# Minibinder mutations against an antitoxin VbhA domain-containing protein

The target is a bacterial antitoxin VbhA domain-containing protein.

Target sequence: MTIEEALKLVRKAVKHSHLDNQPHIDLSVCTADKRIITQEALTFLQAEVVKGNMTEDELKEKLGLA

Starting binder sequence: MSPKELRRYVAMNLNLIQEMYDFLAGALKKPSAGERPEYLSLYREAERIKDDLSRAAREGRDPDEILERFDRFKREFYANNPEIYKNA

All structures and effects on binding described here come from computational prediction, and none is a laboratory measurement.

## F to V at position 23

What happens when a small branched side chain replaces this aromatic ring in the binder's first helix?

Predicted binding is much weaker, so the starting design remains the parent, the best design so far and the basis for the next candidate. F23 rests against target I36, whereas the V23 candidate has no reliable binding pose. The shorter side chain may be unable to cover that hydrophobic residue.

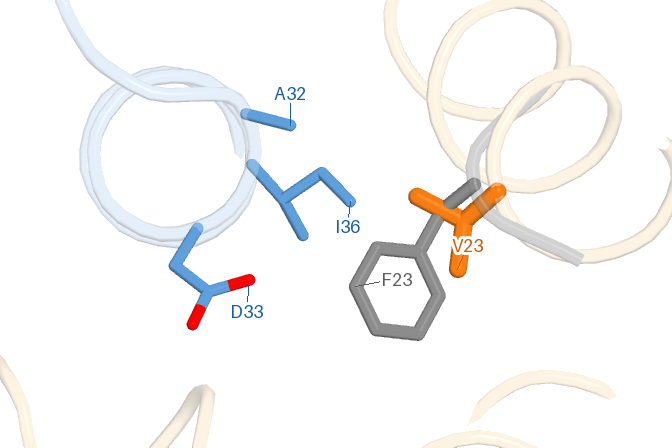
F to V at position 23, with the old side chain in gray, the new one in orange and target A32, D33 and I36 in blue. Dashes in these pictures mark polar contacts in a single prediction; the discussion ignores those that don't recur across predictions.

## E to P at position 5, L to T at position 6, I to K at position 84

How does the binder fare with two mutations in helix 1 and one in helix 4?

Computed binding goes down sharply, and the parent stays. In the parent, E5 meets target V49, L6 grazes V50, and I84 lies against D33 and I36. The candidate cannot be placed with confidence. A charge beside hydrophobic I36 could be costly, but the three effects cannot be separated.

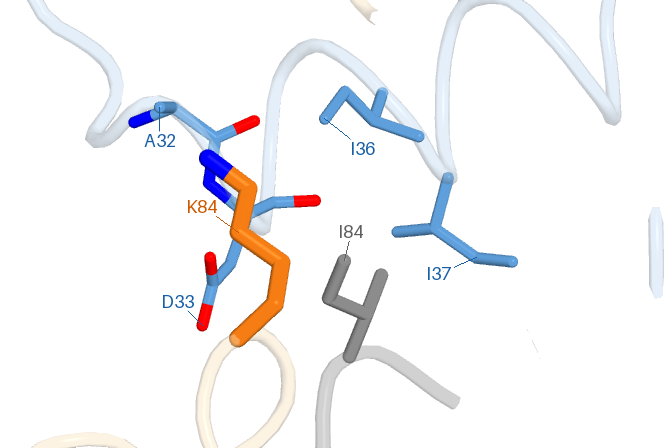
I to K at position 84, overlaid on the parent's pose, with target A32, D33, I36 and I37.

## E to S at position 19, I to L at position 84, Y to S at position 85

What comes of shrinking two side chains and rebranching a third, across helices 1 and 4?

The modelled interface deteriorates, and the mutations are dropped. The parent's E19 forms a salt bridge with target R35, while its I84 and Y85 cover D33, I36 and I37. The candidate sits differently, with S19 against target V50 and K51, and L84 and S85 only skimming the area around E56. The original pose may depend on some of the replaced side chains.

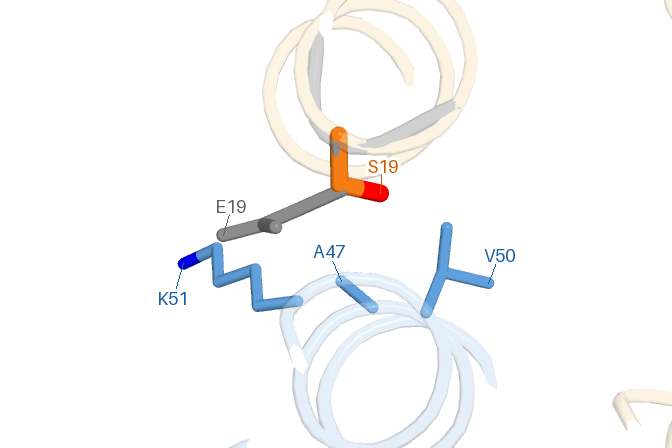
E to S at position 19, with the parent overlaid on the new pose near target A47, V50 and K51.

## E to N at position 5, R to Y at position 8, E to Q at position 19

How does helix 1 respond when three charged residues become neutral?

Predicted affinity decreases, leaving the parent in place. The mutations remove a possible repulsion between binder E5 and target E56, but they also replace R8, which contacts target Q46 and E56, and take away the charge that pairs with R35. No dependable pose emerges, so the losses presumably outweigh any relief.

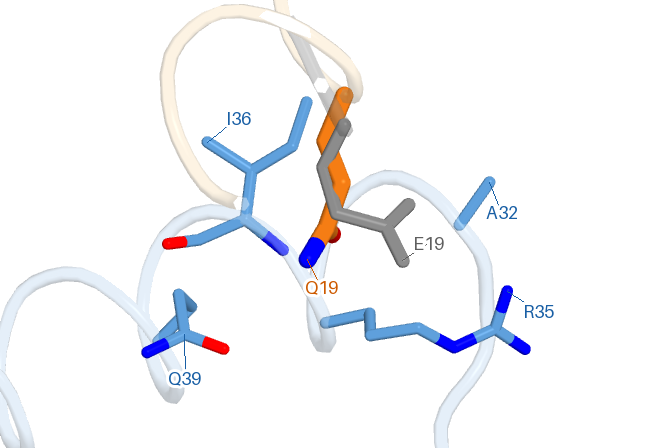
E to Q at position 19, beside target A32, R35, I36 and Q39.

## L to H at position 16, E to Q at position 19, Y to M at position 85

What is the effect of these two helix 1 mutations together with a flexible side chain in helix 4?

The modelled interface deteriorates badly, and the parent is kept. Its L16 nestles among target I36, Q39 and E40, E19 pairs with R35, and Y85 leans on I37. The candidate's placement is uncertain. A polar ring may fit poorly at position 16, although that mutation is not tested alone.

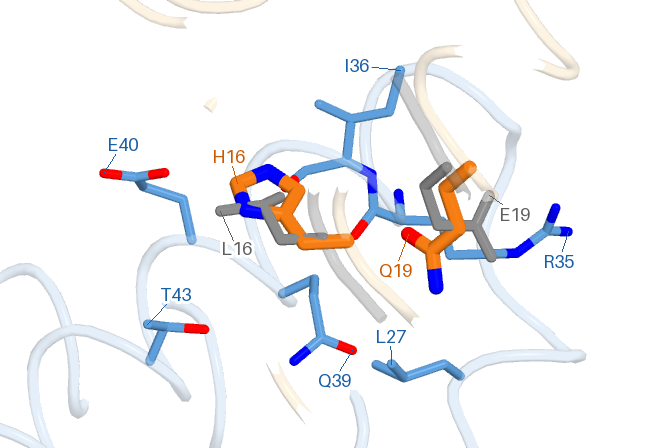
L to H at position 16 and E to Q at position 19, with target residues including R35, I36, Q39 and E40.

## M to R at position 1

Does a positively charged side chain in the binder's opening loop make a difference?

Predicted affinity decreases steeply, so the binder keeps M1. That residue lies against target V50, and with R in its place no trustworthy pose is found. V50 offers neither a charge nor a side-chain hydrogen bond, which may explain the preference for a nonpolar partner.

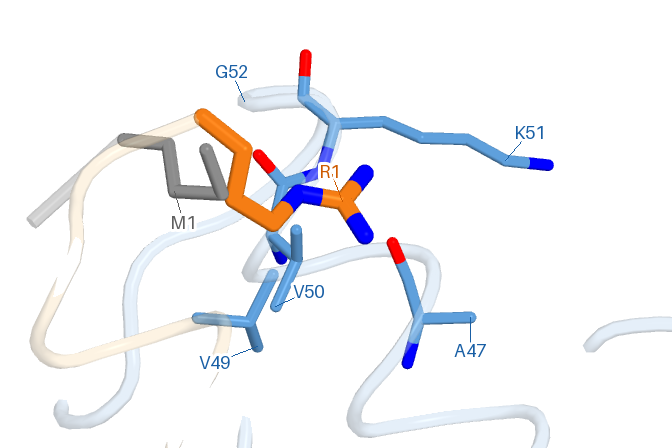
M to R at position 1, overlaid on the parent's pose near target V49, V50 and K51.

## Y to W at position 85

What does a larger aromatic ring do in helix 4?

Predicted binding is much stronger, and this candidate becomes the parent. Y85 contacts only target I37, while W85 reaches both I37 and the target's M1. Binder I84 also gains contact with I37 and binder E5 with E56, though M20 loses its packing against I36. The broader ring probably buries more hydrophobic surface.

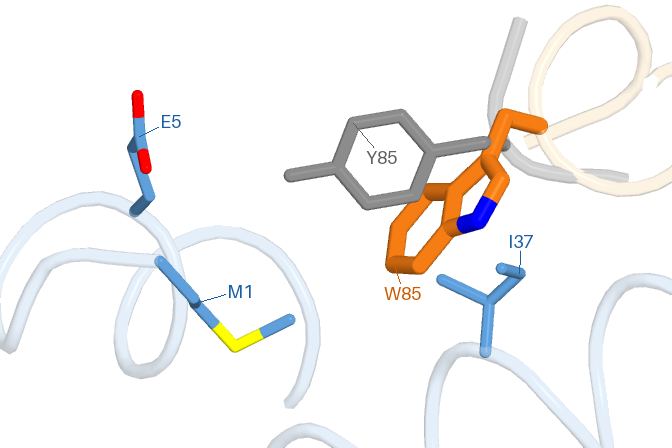
Y to W at position 85, with the target's M1, E5 and I37.

## R to P at position 8, M to F at position 12, E to G at position 19

How do three mutations along helix 1 affect the new parent?

Computed binding goes down a long way, and none is retained. The parent's R8 and E19 form salt bridges with target E56 and R35, and its M12 fits against L42, T43 and Q46. The candidate lacks both charges and has no convincing pose. P and G also tend to destabilize the middle of a helix, which could add to the damage.

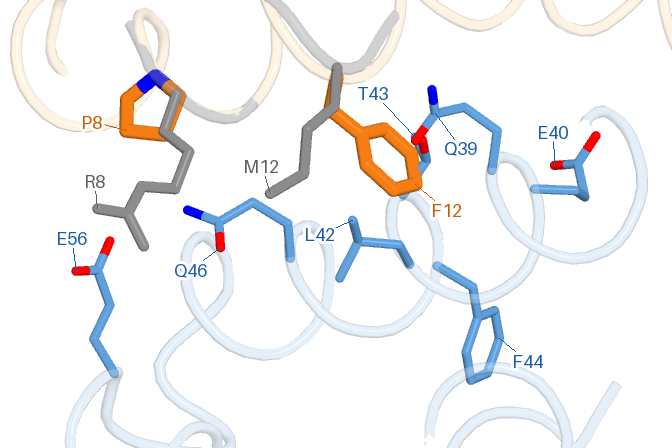
M to F at position 12 and R to P at position 8, overlaid on the parent's pose near target L42, T43, Q46 and E56.

## R to G at position 8, K to L at position 74, I to V at position 84

What follows from removing positive charges in helices 1 and 3 while trimming a side chain in helix 4?

Predicted binding is far weaker, and the parent stands. Its R8 and K74 pair with target E56 and E40, and I84 spans D33, I36 and I37. The candidate finds no clear position on the target. Losing both charge partners is a plausible cause, though the smaller V84 may contribute.

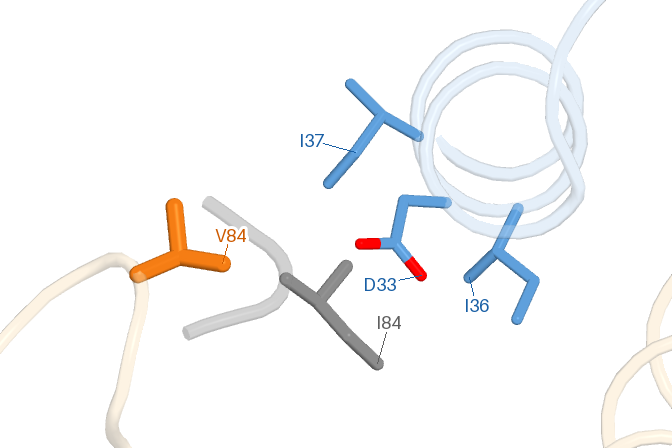
I to V at position 84, overlaid on the parent's pose, with target D33, I36 and I37.

## Y to Q at position 78

How does an amide compare with the aromatic ring at this helix 3 position?

The modelled interface deteriorates severely, so Y78 stays. It lies against target I36 and E40 and also hydrogen bonds to E40, whereas Q78 yields no reliable pose. Q can form hydrogen bonds too, which suggests that the ring's bulk and reach matter.

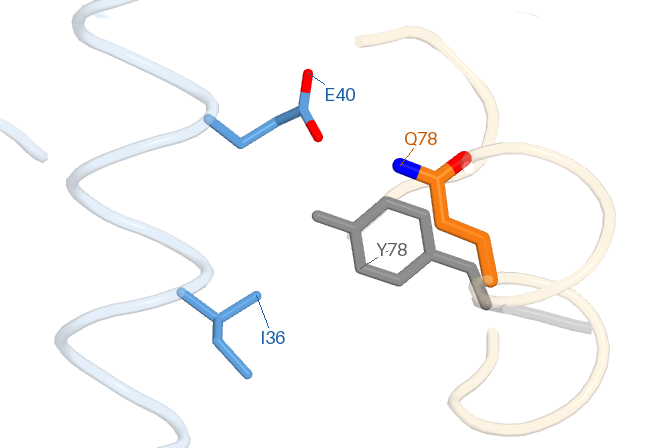
Y to Q at position 78, overlaid on the parent's pose beside target I36 and E40.

## I to H at position 84

What happens when helix 4 carries a polar ring here?

Predicted affinity decreases greatly, and the mutation is set aside. I84 contacts target D33, I36 and I37, but the H84 complex is too uncertain to interpret. A flat, polar ring probably matches the two hydrophobic target residues less well than a branched hydrocarbon does.

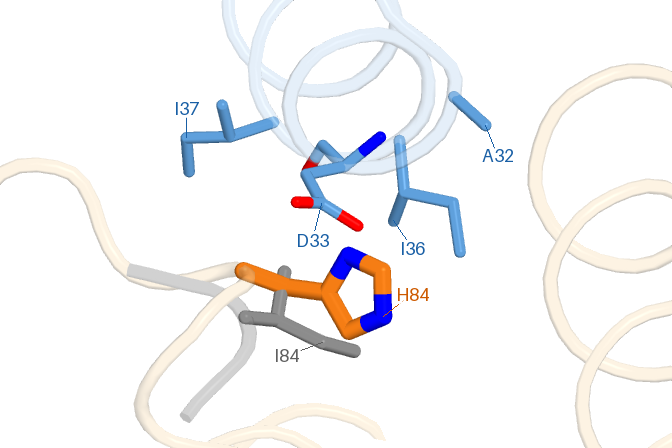
I to H at position 84, with target A32, D33, I36 and I37.

## Y to E at position 78

How does an acidic side chain fare at this site in helix 3?

Computed binding goes down heavily, and the parent is unchanged. The ring that contacts target I36 and E40 is gone, and no credible pose results. Repulsion from E40 may play a part, but neutral Q also does poorly, so loss of the ring is the simpler shared explanation.

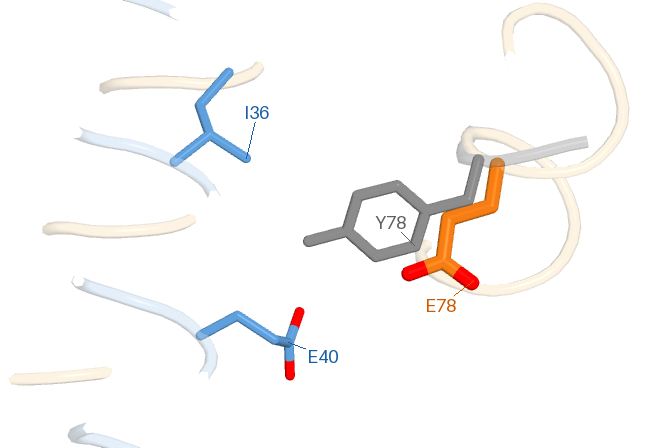
Y to E at position 78, overlaid on the parent's pose, with target I36 and E40.

## M to L at position 12

Does exchanging one hydrophobic side chain for another in helix 1 matter?

Predicted affinity increases, and L12 joins W85 in the parent. L12 touches the same target residues as M12, namely L42, T43 and Q46, while W85 gains contact with E40. L is less flexible and suits helices well, so it may fill the same space more snugly.

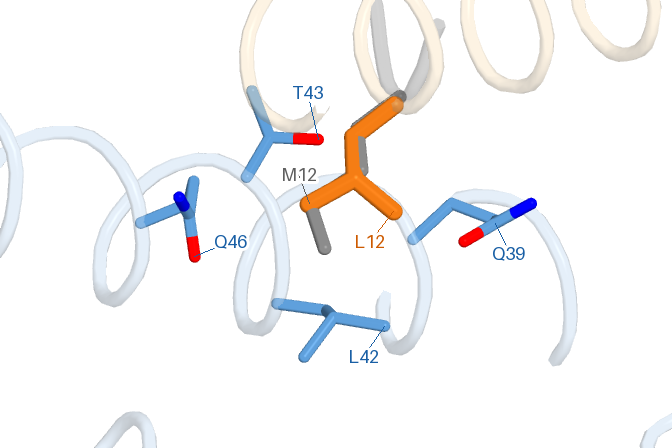
M to L at position 12, among target Q39, L42, T43 and Q46.

## E to A at position 19, M to I at position 20, K to R at position 30

What do neighbouring mutations in helix 1 and a conservative one in a loop add up to?

Predicted binding is weaker, so the parent stays. A19 contacts target R35 and I36, I20 sits more firmly against I36 than M20 does, and position 30 has no lasting target contact either way. The E19 salt bridge to R35 disappears, though binder D22 forms one instead. F23 gains contact with target A32, while K74 loses packing against E40. The new contacts apparently do not repay the lost ones.

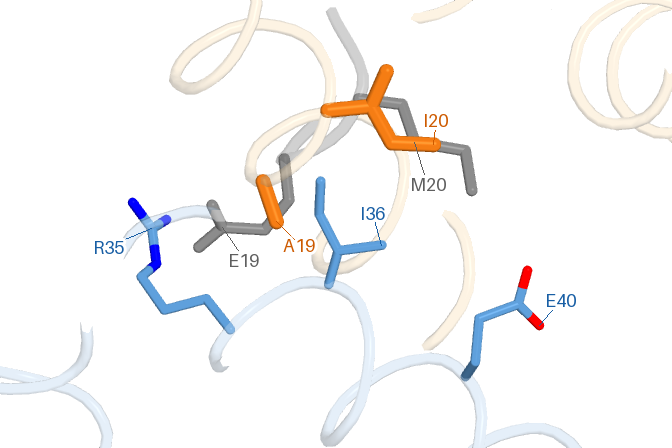
E to A at position 19 and M to I at position 20, with target R35, I36 and E40.

## E to A at position 5

What does a small, neutral side chain do near the start of helix 1?

The modelled interface deteriorates sharply, and this candidate is not kept. Binder E5 rests on target V49 and makes a backbone hydrogen bond to Q46, whereas A5 only brushes Q46, V49, V50 and E56. W85 also loses contact with target E40, although N87 gains a hydrogen bond to D33. In this candidate, looser seating of the helix end may explain the decline.

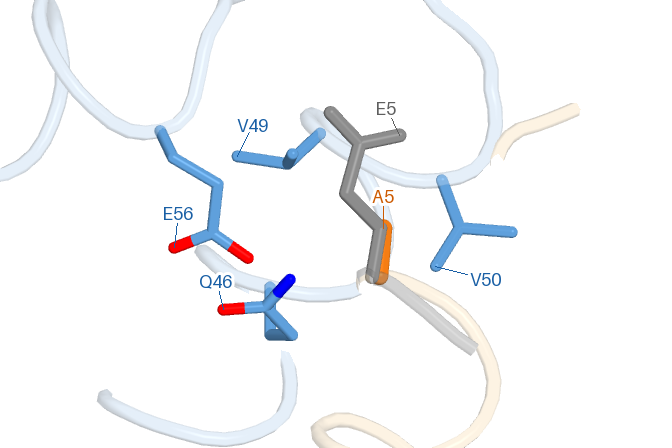
E to A at position 5, near target Q46, V49, V50 and E56.

## F to Y at position 23

What changes when this ring in helix 1 gains a hydroxyl group?

Computed binding is about the same, and the parent stays. Both rings lie against target I36. Together with the poor result for V, this suggests that the position needs a large ring and tolerates a polar tip.

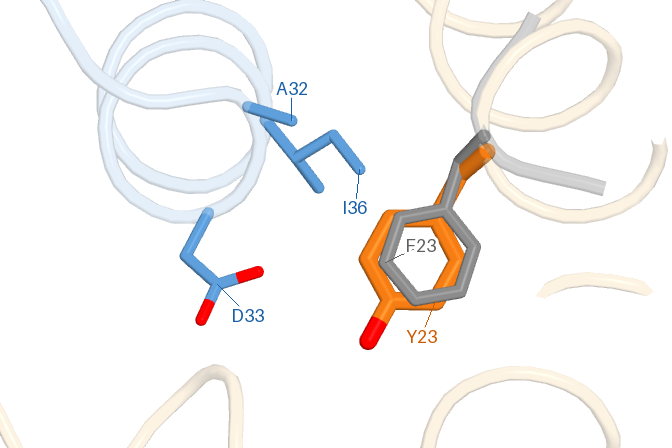
F to Y at position 23, with target A32, D33 and I36.

## N to L at position 13

How does making this helix 1 residue hydrophobic affect the design?

Predicted affinity is essentially unchanged, so N13 remains. L13 settles against target T43, which N13 only grazes, but binder L16 loses contact with I36. The gain and the loss may cancel.

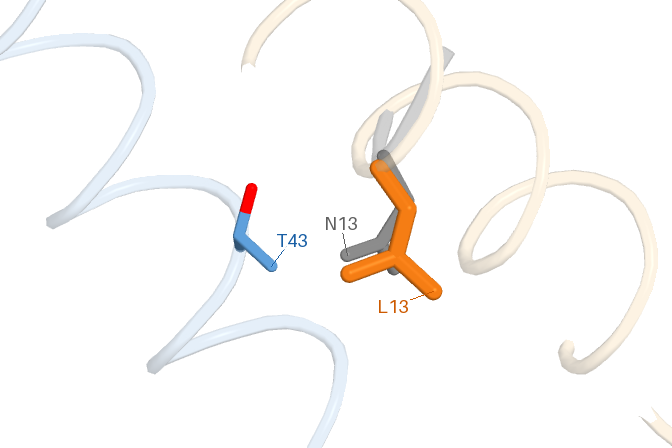
N to L at position 13, beside target T43.

## D to E at position 71

What results from lengthening an acidic side chain in helix 3?

The modelled interface holds level, and the parent is retained. Neither side chain makes a lasting contact with the target, and the charge is conserved. Binder R8 picks up packing against target E56, without evident benefit.

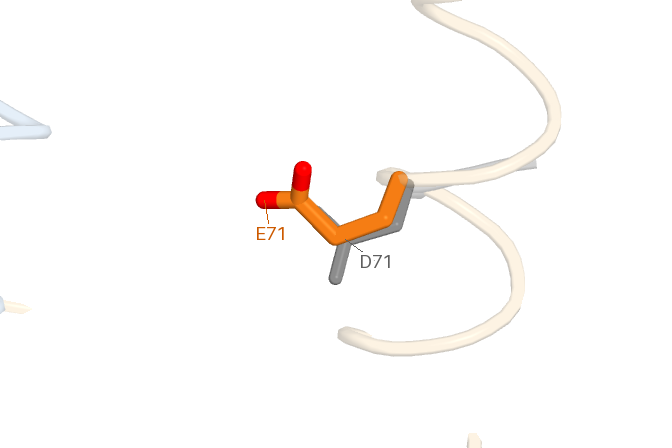
D to E at position 71, with no target residue near enough to be drawn.

## E to A at position 5, F to Y at position 23, D to E at position 71

How do these three mutations, each already tried alone, behave together?

Computed binding goes up, and the candidate becomes the parent. A5 loses the contact with target V49 but here keeps the backbone hydrogen bond to Q46. Y23 still covers target I36, and E71 has no steady partner on the target. Singly, one mutation is very unfavorable and two are neutral, so the gain belongs to the combination. The contacts do not explain why.

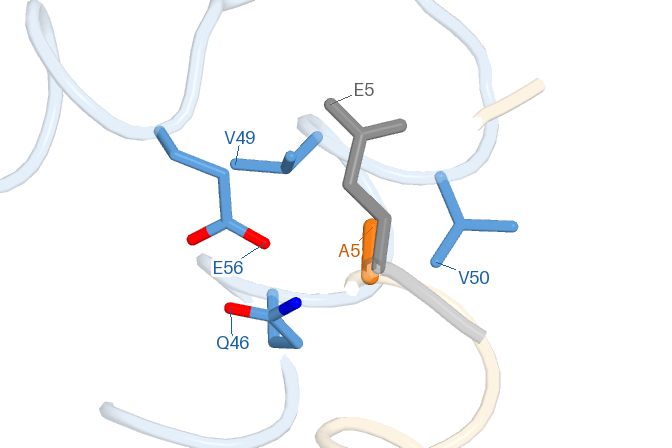
E to A at position 5, with target Q46, V49, V50 and E56.

## The best design and what the target favors

This last candidate is the best overall, with much stronger predicted binding than the start. It carries A5, L12, Y23, E71 and W85.

Final binder sequence: MSPKALRRYVALNLNLIQEMYDYLAGALKKPSAGERPEYLSLYREAERIKDDLSRAAREGRDPDEILERFERFKREFYANNPEIWKNA

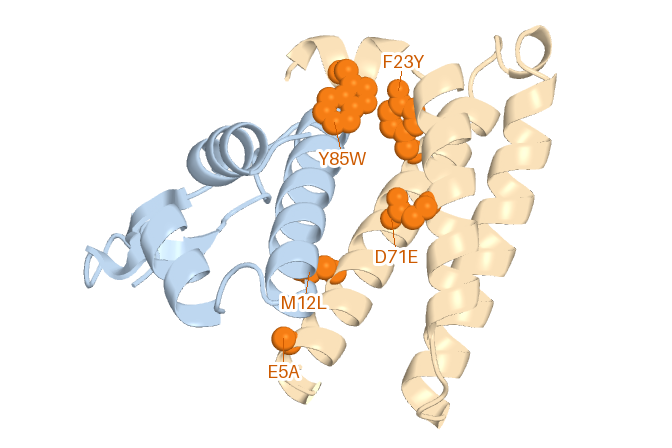
The final complex, with the target in pale blue, the binder in pale orange and side chains that differ from the start as orange spheres.

The predictions favor generous hydrophobic cover for target I36 and I37: F or Y at binder position 23, Y at 78 with its hydrogen bond to E40, I at 84 and the broad W ring at 85. Binder L16 and F77 share this patch, though neither is tested alone. Further along the target helix, L is preferred to M at position 12, against L42, T43 and Q46, while binder M1 and the untested Y9 cover V50.

The favored designs also keep salt bridges from binder R8, E19 and K74 to target E56, R35 and E40, respectively, although the evidence for these comes only from combined mutations.

The predictions argue against replacing the hydrophobic contacts with small, polar or charged side chains and, less directly, against P or G within helix 1. Position 5 depends on context: A is favored in a combination that preserves the backbone hydrogen bond to target Q46, and disfavored alone.